# A nanobody against an Xcc1710-like protein

The target is an Xcc1710-like domain-containing protein from Pseudomonadota.

Target sequence: MKLTDDGITGANLVHSYARGQVRVAGEVIRGSCLISRDRLVRAWRPRSIAQLTEEDFEAVLALEPEIVVLGSGADQQFPDSRLLATLMSRGIGCEVMETGAACRTYNVLVSEDRRVVAALLLEDDEES

Starting nanobody, numbered sequentially along the chain: EVQLVESGGGLVQAGGSLRLSCVASGITFIKYAMAWYRQPPGNERDWVATILRYTTFYADSVKGRFTVSRDNAKNTLYLQMNSLEPEDTATYYCWDLYSEIWGQGTLVTVSS

Folding the sequences together gives this model.
């Protein structure tokens, strides 16, 4: 995948991912967030897969994705299947993976001009 | 260690079909996105198709003619290429998003 200028200008790209934070659009976000081509939601409520509710997905739906890439934290963890079914019933794809992989997948998809939302769960910083 | 080996390339006439394979070792496909890219002679590597766990995406130039699929039990990624055109002539590479590893490539030549 080329990460340079193949048809996407000005899109939010994730520049780095580390435990508890992500760097996007020149800023560091230290909590769960939603990222799309032109939007950042810096304070997404859930901090783990176990905390996800249907209400949390309302913020995701407001970004009008064709596909959601859910970063579940340091390890892949699937949410309640009813939550995934809600997205799928609306014709929205949902892919679940560890948050680092989600960042890379998001960058690929947004660079392919897809309406993708990265829904990133970032674990709390245990040491600070 | 992750390795990707492509195969199935060759010479085919326009309108023909080929199926490419990419065998992976050292990873579990179920967790990762994989993609096909191609590099036409003398040009840069272009994206062809991406496969996720549930979703696939295609470049407009191949949509409807190419199908990407995977067999996770065999750790194998496939690209079925139908209705081939001379413009599809390229070295085709598979790519693993998680490891960021490329295969060595397999050459496809489409003659008119």
């Amino acid at each position: 995948m080329k990460l340079t200028d193949d048809g996407i200008t000005g899109a939010n790209l994730v520049h780095s991912y580390a435990r508890g934070q992500v760097r996007v659009a020149g800023e560091v976000i230290r909590g769960s967030c939603l990222i799309s081509r032109d939007r950042l939601v810096r304070a997404w409520r859930p901090r783990s897969i176990a905390q996800l509710t249907e209400e949390d997905f309302e913020a995701v739906l407001a970004l009008e994705p064709e596909i959601v890439v859910l970063g579940s934290g340091a390890d892949q963890q699937f949410p309640d299947s009813r939550l995934l079914a809600t997205l799928m019933s609306r014709g929205i794809g949902c892919e679940v993976m560890e948050t680092g992989a989600a960042c890379r997948t998001y960058n690929v998809l947004v660079s392919e001009d897809r309406r993708v939302v990265a829904a990133l769960l970032l674990e709390d910083d245990e040491e600070s | 260690e992750v390795q990707l080996v492509e195969s199935g390339g060759g010479l085919v006439q326009a309108g023909g079909s080929l199926r490419l394979s990419c065998v992976a070792s050292g990873i579990t496909f179920i967790k990762y996105a994989m993609a096909w890219y191609r590099q036409p002679p003398g040009n840069e590597r272009d994206w062809v198709a991406t496969i996720l766990r549930y979703t696939t995406f295609y470049a407009d130039s191949v949509k409807g003619r190419f199908t990407v699929s995977r067999d996770n039990a065999k750790n194998t990624l496939y690209l079925q290429m139908n209705s081939l055109e001379p413009e599809d002539t390229a070295t085709y590479y598979c790519w693993d998003l998680y490891s960021e590893i490329w295969g060595q490539g397999t050459l496809v030549t489409v003659s008119s």

All structures and changes in binding described here are computational predictions, and none has been confirmed by measurement.

## CDR2 and the target's Glu95 strand

Round 1 tries Y54G. The binder's Tyr54 lies against target Glu95 and forms a backbone hydrogen bond with it. The binder with Y54G is predicted to underperform the starting design. It cannot be placed reliably on the target, so its contacts are unknown. Glycine removes the ring and frees the backbone, which may unsettle the loop.

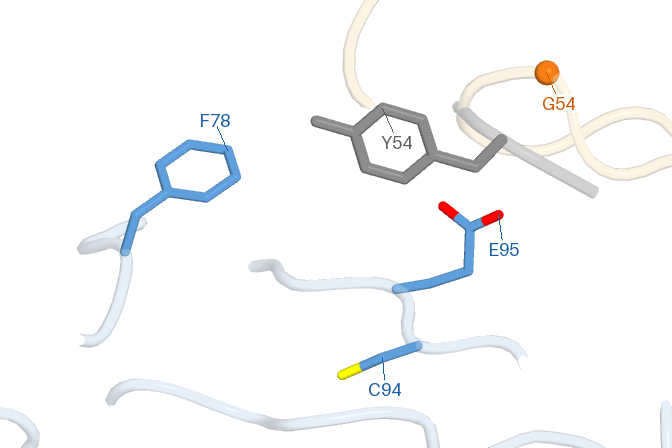
Y54G, laid onto the earlier pose near target Phe78, Cys94 and Glu95, with the old side chain gray, the new residue orange and target residues blue. In every panel, a dashed line is a polar contact in that particular model; some don't hold up in repeat predictions, and the text doesn't count them.

Round 2 tries R53H. The binder's Arg53 rests on target Phe78 and makes a backbone hydrogen bond to target Glu95. Predicted binding is steady, so the starting design stays. Histidine keeps the backbone bond and adds another hydrogen bond to Glu95, but leaves Phe78, while the binder's Leu97 loses its backbone bond to target Arg104. Gains and losses may cancel.

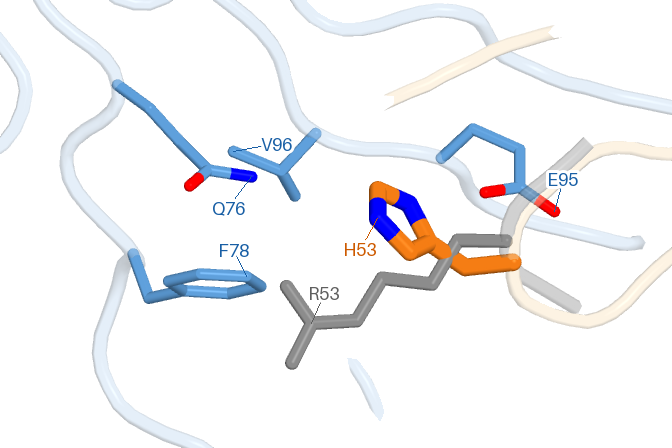
R53H beside target Gln76, Phe78 and Glu95.

Round 3 tries T55H. The binder's Thr55 touches target Ile67 and hydrogen-bonds to target Glu95, partly through the backbone. The computed result is a large gain, and T55H is carried forward. Histidine preserves those bonds and also presses against target Gly93 and Glu95. Its flat ring probably covers more of the strand while still offering a polar partner. Nearby, the binder's Trp47 gains contact with target Val108 as its Leu97 loses it.

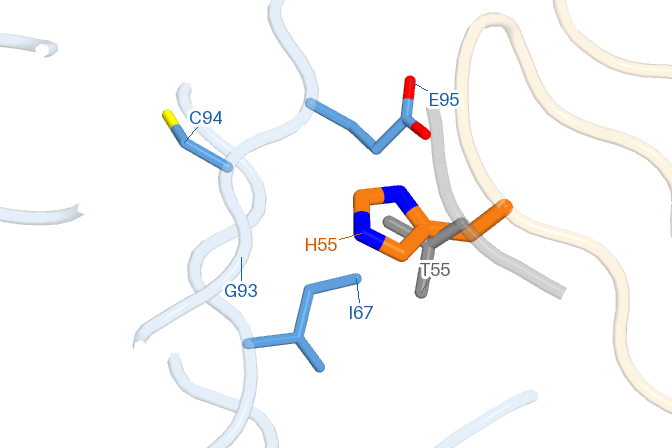
T55H among target Ile67, Gly93, Cys94 and Glu95.

## Around the target's Arg104 and Arg114

Round 4 tries L97I/E100D in CDR3. The binder's Leu97 touches target Arg104 and Thr105, with a backbone hydrogen bond to Arg104, and its Glu100 forms a salt bridge with that arginine. Per the model, the pair probably enhances recognition, and both replacements are kept. Ile97 holds on to Arg104 but leaves Thr105, Asp100 touches Arg104 without the salt bridge, and the binder's Trp95 gains contact with target Val108. The loop may sit more comfortably, but neither replacement can be credited alone.

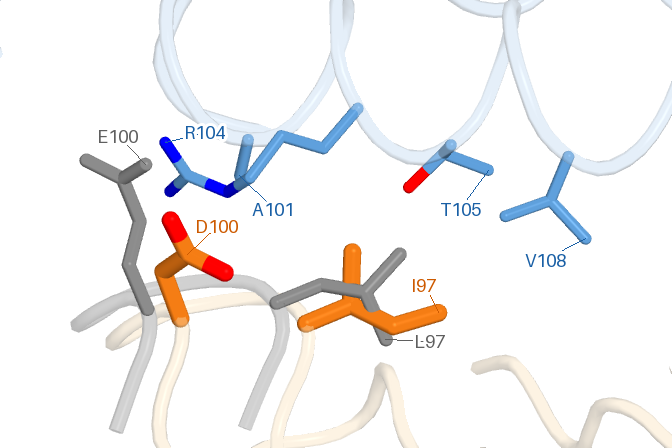
L97I/E100D near target Ala101, Arg104, Thr105 and Val108.

Round 5 tries F57W. The binder's Phe57, in CDR2, nestles against target Ile67, Leu109 and Arg114. The F57W complex is predicted to hold together much less tightly than that of the best design so far. Tryptophan reaches the same residues, so the contacts do not explain the loss. Its larger ring may fit poorly in a space that suits phenylalanine.

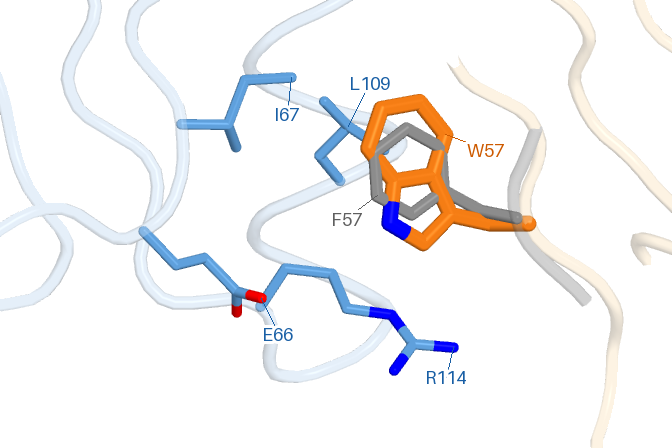
F57W beside target Ile67, Leu109 and Arg114.

Round 6 tries Y98D. The binder's Tyr98 lies across target Met97, Glu98 and Ala101 and makes a backbone hydrogen bond to target Arg104. Following Y98D, the binder is expected to bind more tightly, and this becomes the best design so far. Aspartate keeps only the backbone bond. A negative charge near Arg104 may be worth more than the ring's packing, although no salt bridge appears.

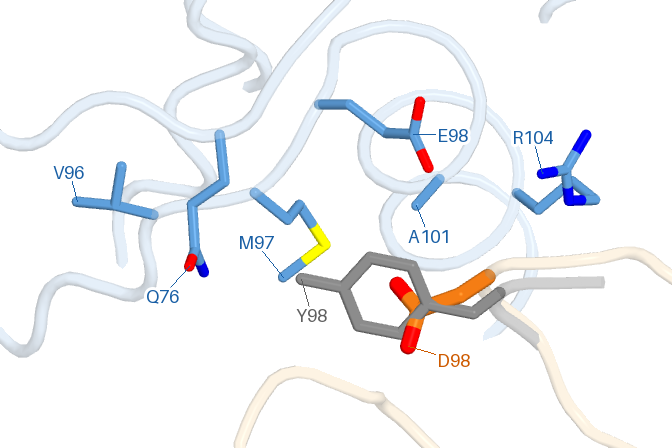
Y98D near target Met97, Glu98, Ala101 and Arg104.

## The edges of the interface

Round 7 tries T56I. The binder's Thr56 has no lasting contact with the target. The binder with T56I is predicted to match the best design so far, and the replacement is not kept. Isoleucine finds no partner either, so its extra hydrophobic surface probably has nothing to cover.

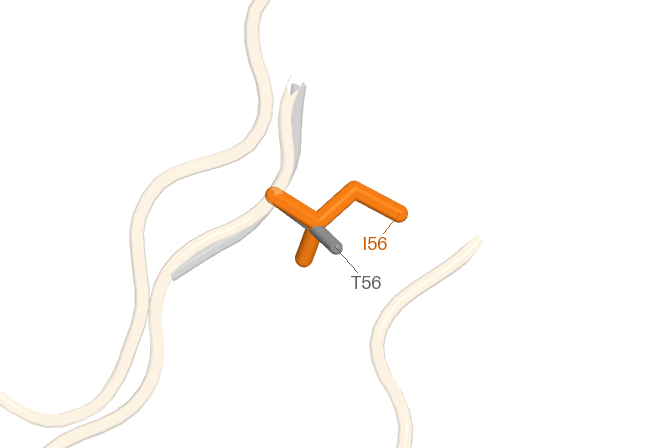
T56I, with no target residue close enough to draw.

Round 8 tries A33L. The binder's Ala33, in CDR1, only grazes target Thr105. For A33L, modelled binding is lower, and alanine stays. Leucine reaches target Met97, but a new contact need not be a favorable one: the larger side chain may crowd its neighbors.

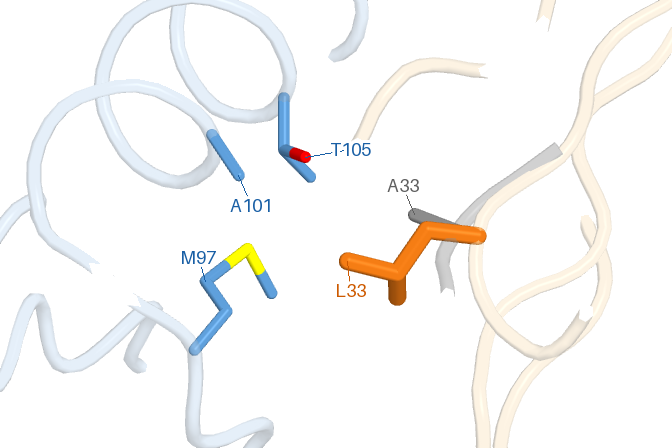
A33L near target Met97, Ala101 and Thr105.

Round 9 tries D100K. The binder's Asp100 sits against target Arg104. The predicted result is a large loss relative to the best design so far. Lysine still touches Arg104, putting like charges together, which probably costs binding. The pose also shifts: the binder's Tyr32 meets target Met97, Glu98 and Ala101, while its Arg53 leaves target Phe78 and its Trp95 leaves Arg104.

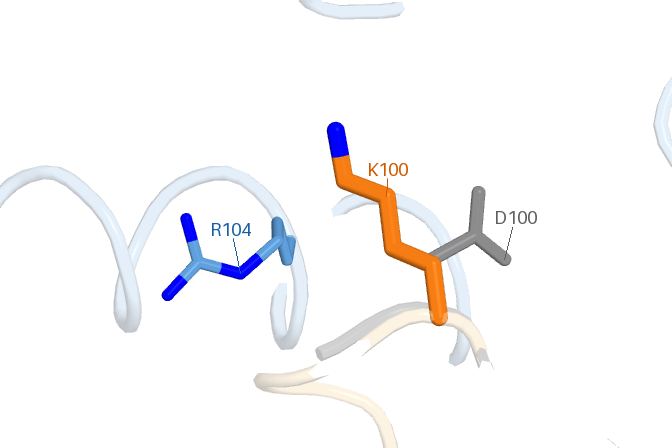
D100K beside target Arg104, with the old binder laid onto the new pose.

## CDR2 beside the target's Phe78

Round 10 tries R53H again, now alongside the replacements kept since round 2. The binder's Arg53 still touches target Phe78 and bonds through the backbone to target Glu95. Per the model, R53H now probably impairs recognition, and it is dropped. Histidine again loses Phe78, but this time gains no extra hydrogen bond to Glu95. That missing compensation may be why the same replacement fares differently in a new background.

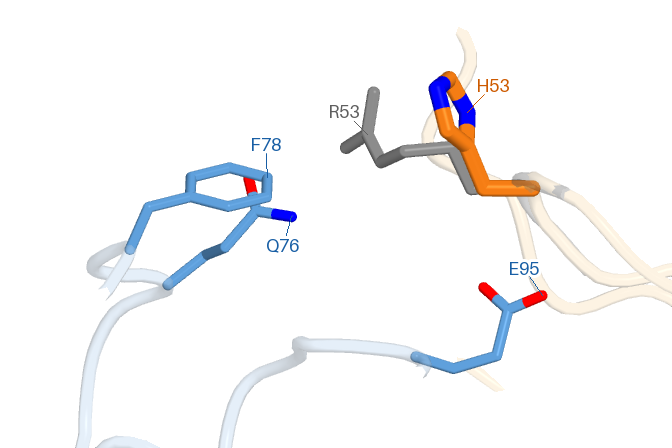
R53H near target Gln76, Phe78 and Glu95.

Round 11 tries R53V/Y54R. The binder's Arg53 and Tyr54 lie against target Phe78 and Glu95 respectively, and both form backbone bonds to Glu95. The variant is predicted to bind less tightly than the best design so far. The backbone bonds survive, but both packing contacts vanish. The binder's Tyr32 gains contacts, while its Trp47 leaves target Val108 and its Trp95 and Asp100 leave target Arg104. Lost packing is a plausible cause, though the replacements cannot be judged separately.

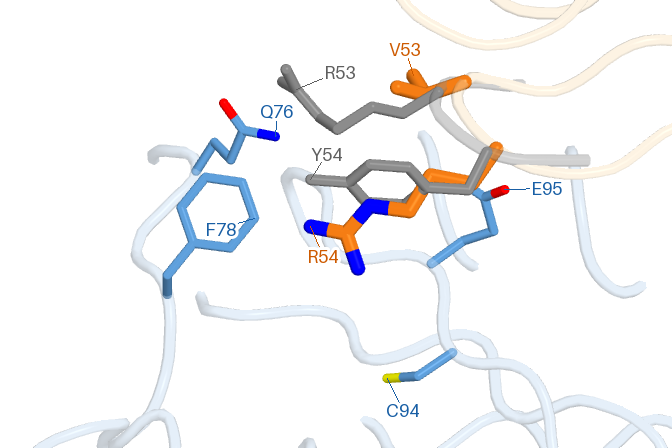
R53V/Y54R beside target Gln76, Phe78, Cys94 and Glu95.

## Across the CDR loops

Round 12 tries F29S/S99R. The binder's Phe29 makes no persistent target contact, and its Ser99 just brushes target Arg104. Following F29S/S99R, the binder is expected to bind about as tightly as before, and neither replacement is kept. Ser29 stays clear of the target and Arg99 only skims Arg104, probably too lightly for its positive charge to matter.

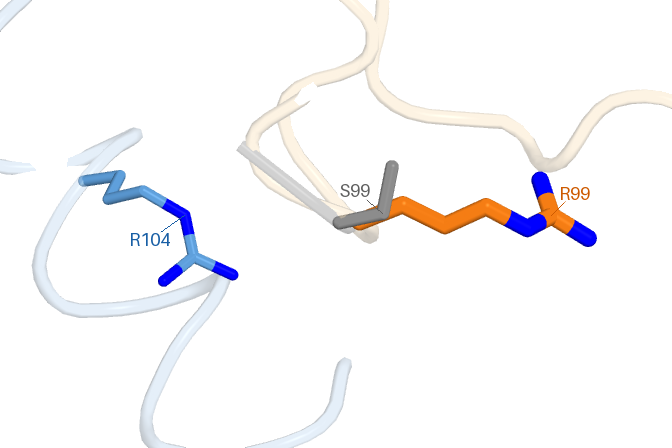
S99R beside target Arg104.

Round 13 tries D100W, again replacing the binder's aspartate that rests against target Arg104. The binder with D100W is predicted to underperform the best design so far by a wide margin. Tryptophan touches Arg104, but the binder's Trp95 loses that residue and its Arg53 loses target Phe78, as with D100K. Since a neutral replacement also does badly, repulsion cannot be the whole explanation. This position seems to favor a compact, acidic residue.

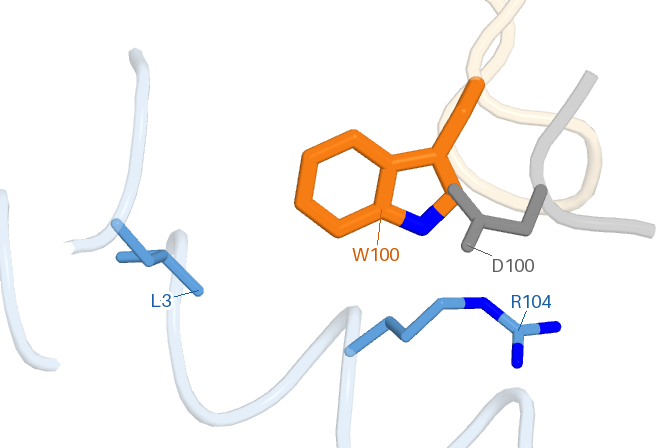
D100W near target Leu3 and Arg104.

Round 14 tries L52Q/R53D. The binder's Leu52 fits against target Glu95 and Thr105, while its Arg53 touches target Phe78 and bonds through the backbone to Glu95. Computed binding is far lower, and the pair is discarded. No dependable pose emerges, so any explanation is tentative. Glutamine makes a hydrophobic contact point polar, and aspartate brings negative charge near Glu95; either could be responsible.

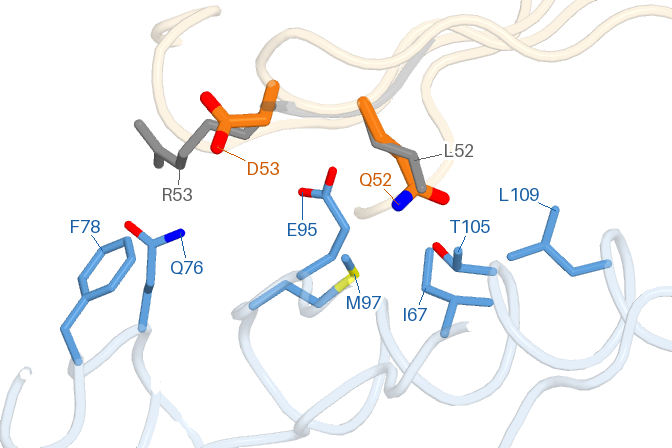
L52Q/R53D, laid onto the earlier pose near target Phe78, Glu95 and Thr105.

Round 15 tries D98E. The binder's Asp98 makes a backbone hydrogen bond to target Arg104. The modelled result is parity with the best design so far, so aspartate stays. Glutamate keeps the bond and also reaches target Ala101. Together with round 6, this suggests that negative charge matters more here than exact length.

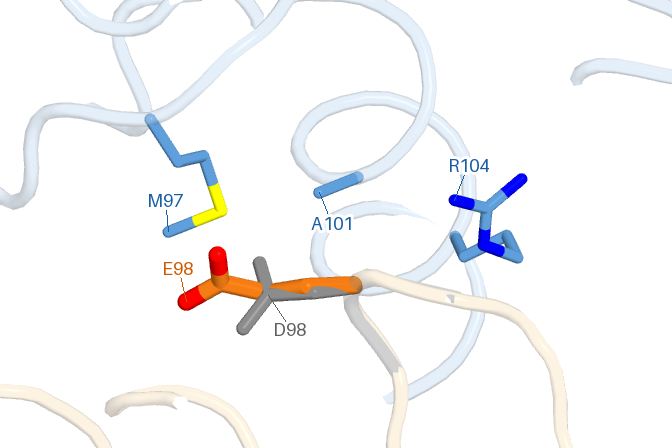
D98E near target Met97, Ala101 and Arg104.

Round 16 tries T56I/S99R. The binder's Thr56 has no stable target partner, and its Ser99 lies at the fringe of target Arg104. Per the model, the pair probably leaves recognition intact, and it is not adopted. Ile56 remains out of contact and Arg99 remains marginal, consistent with both positions being peripheral.

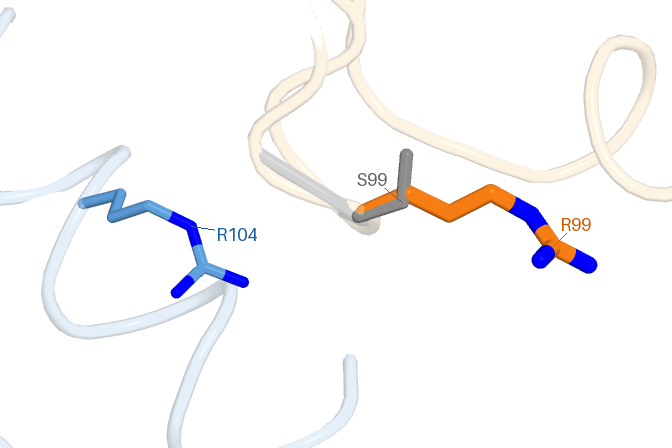
S99R next to target Arg104.

## The Glu95 strand and the rim

Round 17 tries Y54Q. The binder's Tyr54 leans on target Glu95 and shares a backbone hydrogen bond with it. The variant is predicted to bind far less tightly than the best design so far. Glutamine keeps the bond but loses the packing. The binder's Trp47 and Arg53 also leave target Val108 and Phe78, while its Tyr32 meets target Met97. With the glycine and arginine variants, this suggests that the ring helps seat CDR2.

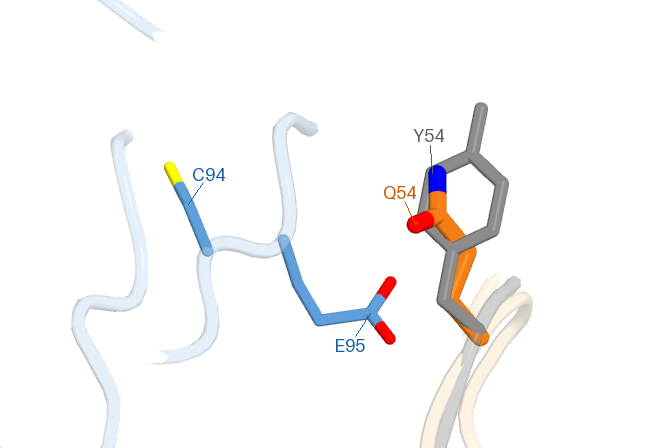
Y54Q beside target Cys94 and Glu95.

Round 18 tries H55E. The binder's His55 covers target Ile67, Gly93 and Glu95 and hydrogen-bonds to Glu95. Following H55E, the binder is expected to bind less tightly, so histidine stays. Only the backbone bond remains. Glutamate lacks the ring and is probably repelled by Glu95, so acidity that seems to suit CDR3 does not suit this spot.

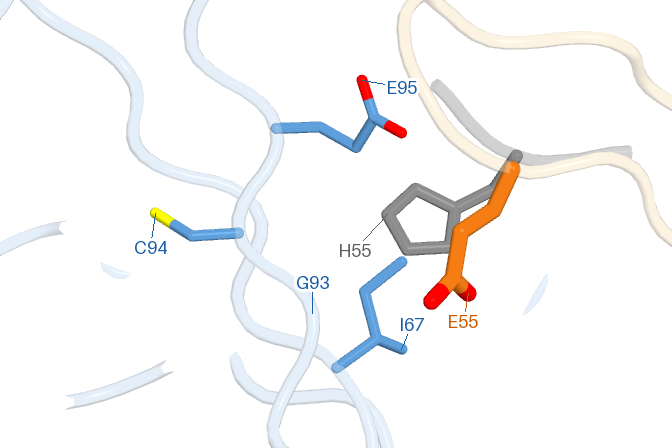
H55E among target Ile67, Gly93, Cys94 and Glu95.

Round 19 tries K31S/S99R. The binder's Lys31 has no sustained target contact, and its Ser99 scarcely reaches target Arg104. The variant is predicted to match the best design so far and is not kept. Neither Ser31 nor Arg99 engages the target any further, which probably explains the unchanged outcome.

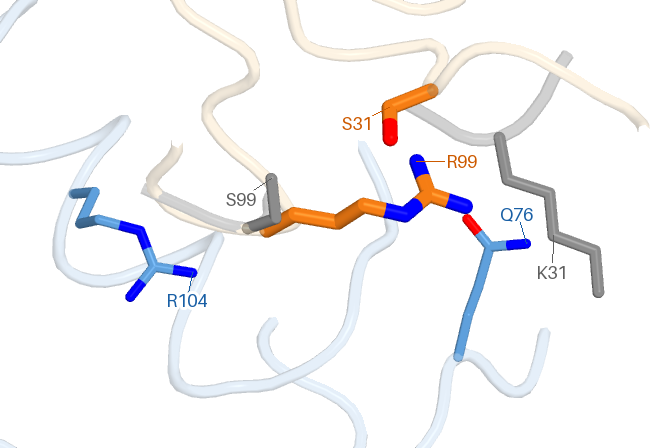
K31S/S99R with target Gln76 and Arg104.

## What this target wants from a binder

The best design overall comes from round 6 and carries T55H/L97I/Y98D/E100D. Its interface is modelled with confidence, and it is predicted to bind far better than the starting nanobody.

Final sequence: EVQLVESGGGLVQAGGSLRLSCVASGITFIKYAMAWYRQPPGNERDWVATILRYHTFYADSVKGRFTVSRDNAKNTLYLQMNSLEPEDTATYYCWDIDSDIWGQGTLVTVSS

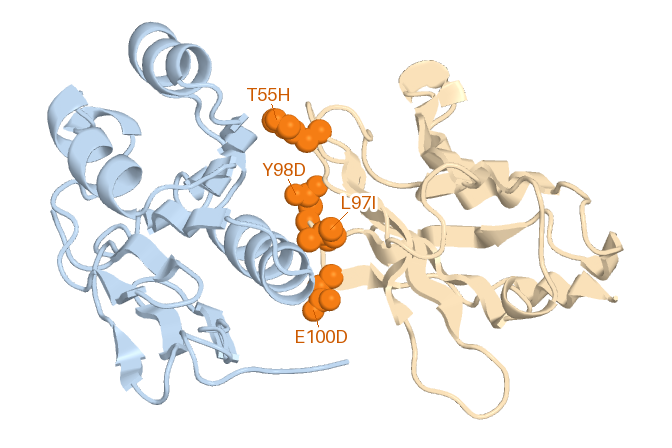
The whole final complex, with the target pale blue, the binder pale orange and side chains that differ from the start as orange spheres.

The predictions favor a CDR2 that makes backbone hydrogen bonds to target Glu95 from binder positions 53 to 55 and supports them with packing. Arg53 reaches target Phe78, Tyr54 lays a ring against Glu95, and His55 combines a ring with hydrogen bonding. Phenylalanine suits position 57, against target Ile67, Leu109 and Arg114. The binder's hydrophobic Leu52, Trp47 and Trp95 also contact the target, though none was varied alone.

Around target Arg104, the predictions favor either acidic residue at binder position 98 and aspartate at 100, with Ile97 supplying packing and a backbone bond. Binder positions 29, 31, 56 and 99 tolerate the replacements tried but show no predicted gain.

The changes to avoid, on these predictions, are extra bulk at binder positions 33 and 57, lysine or tryptophan at 100, glutamate at 55, and loss of the ring at 54 or of Arg53's reach to target Phe78.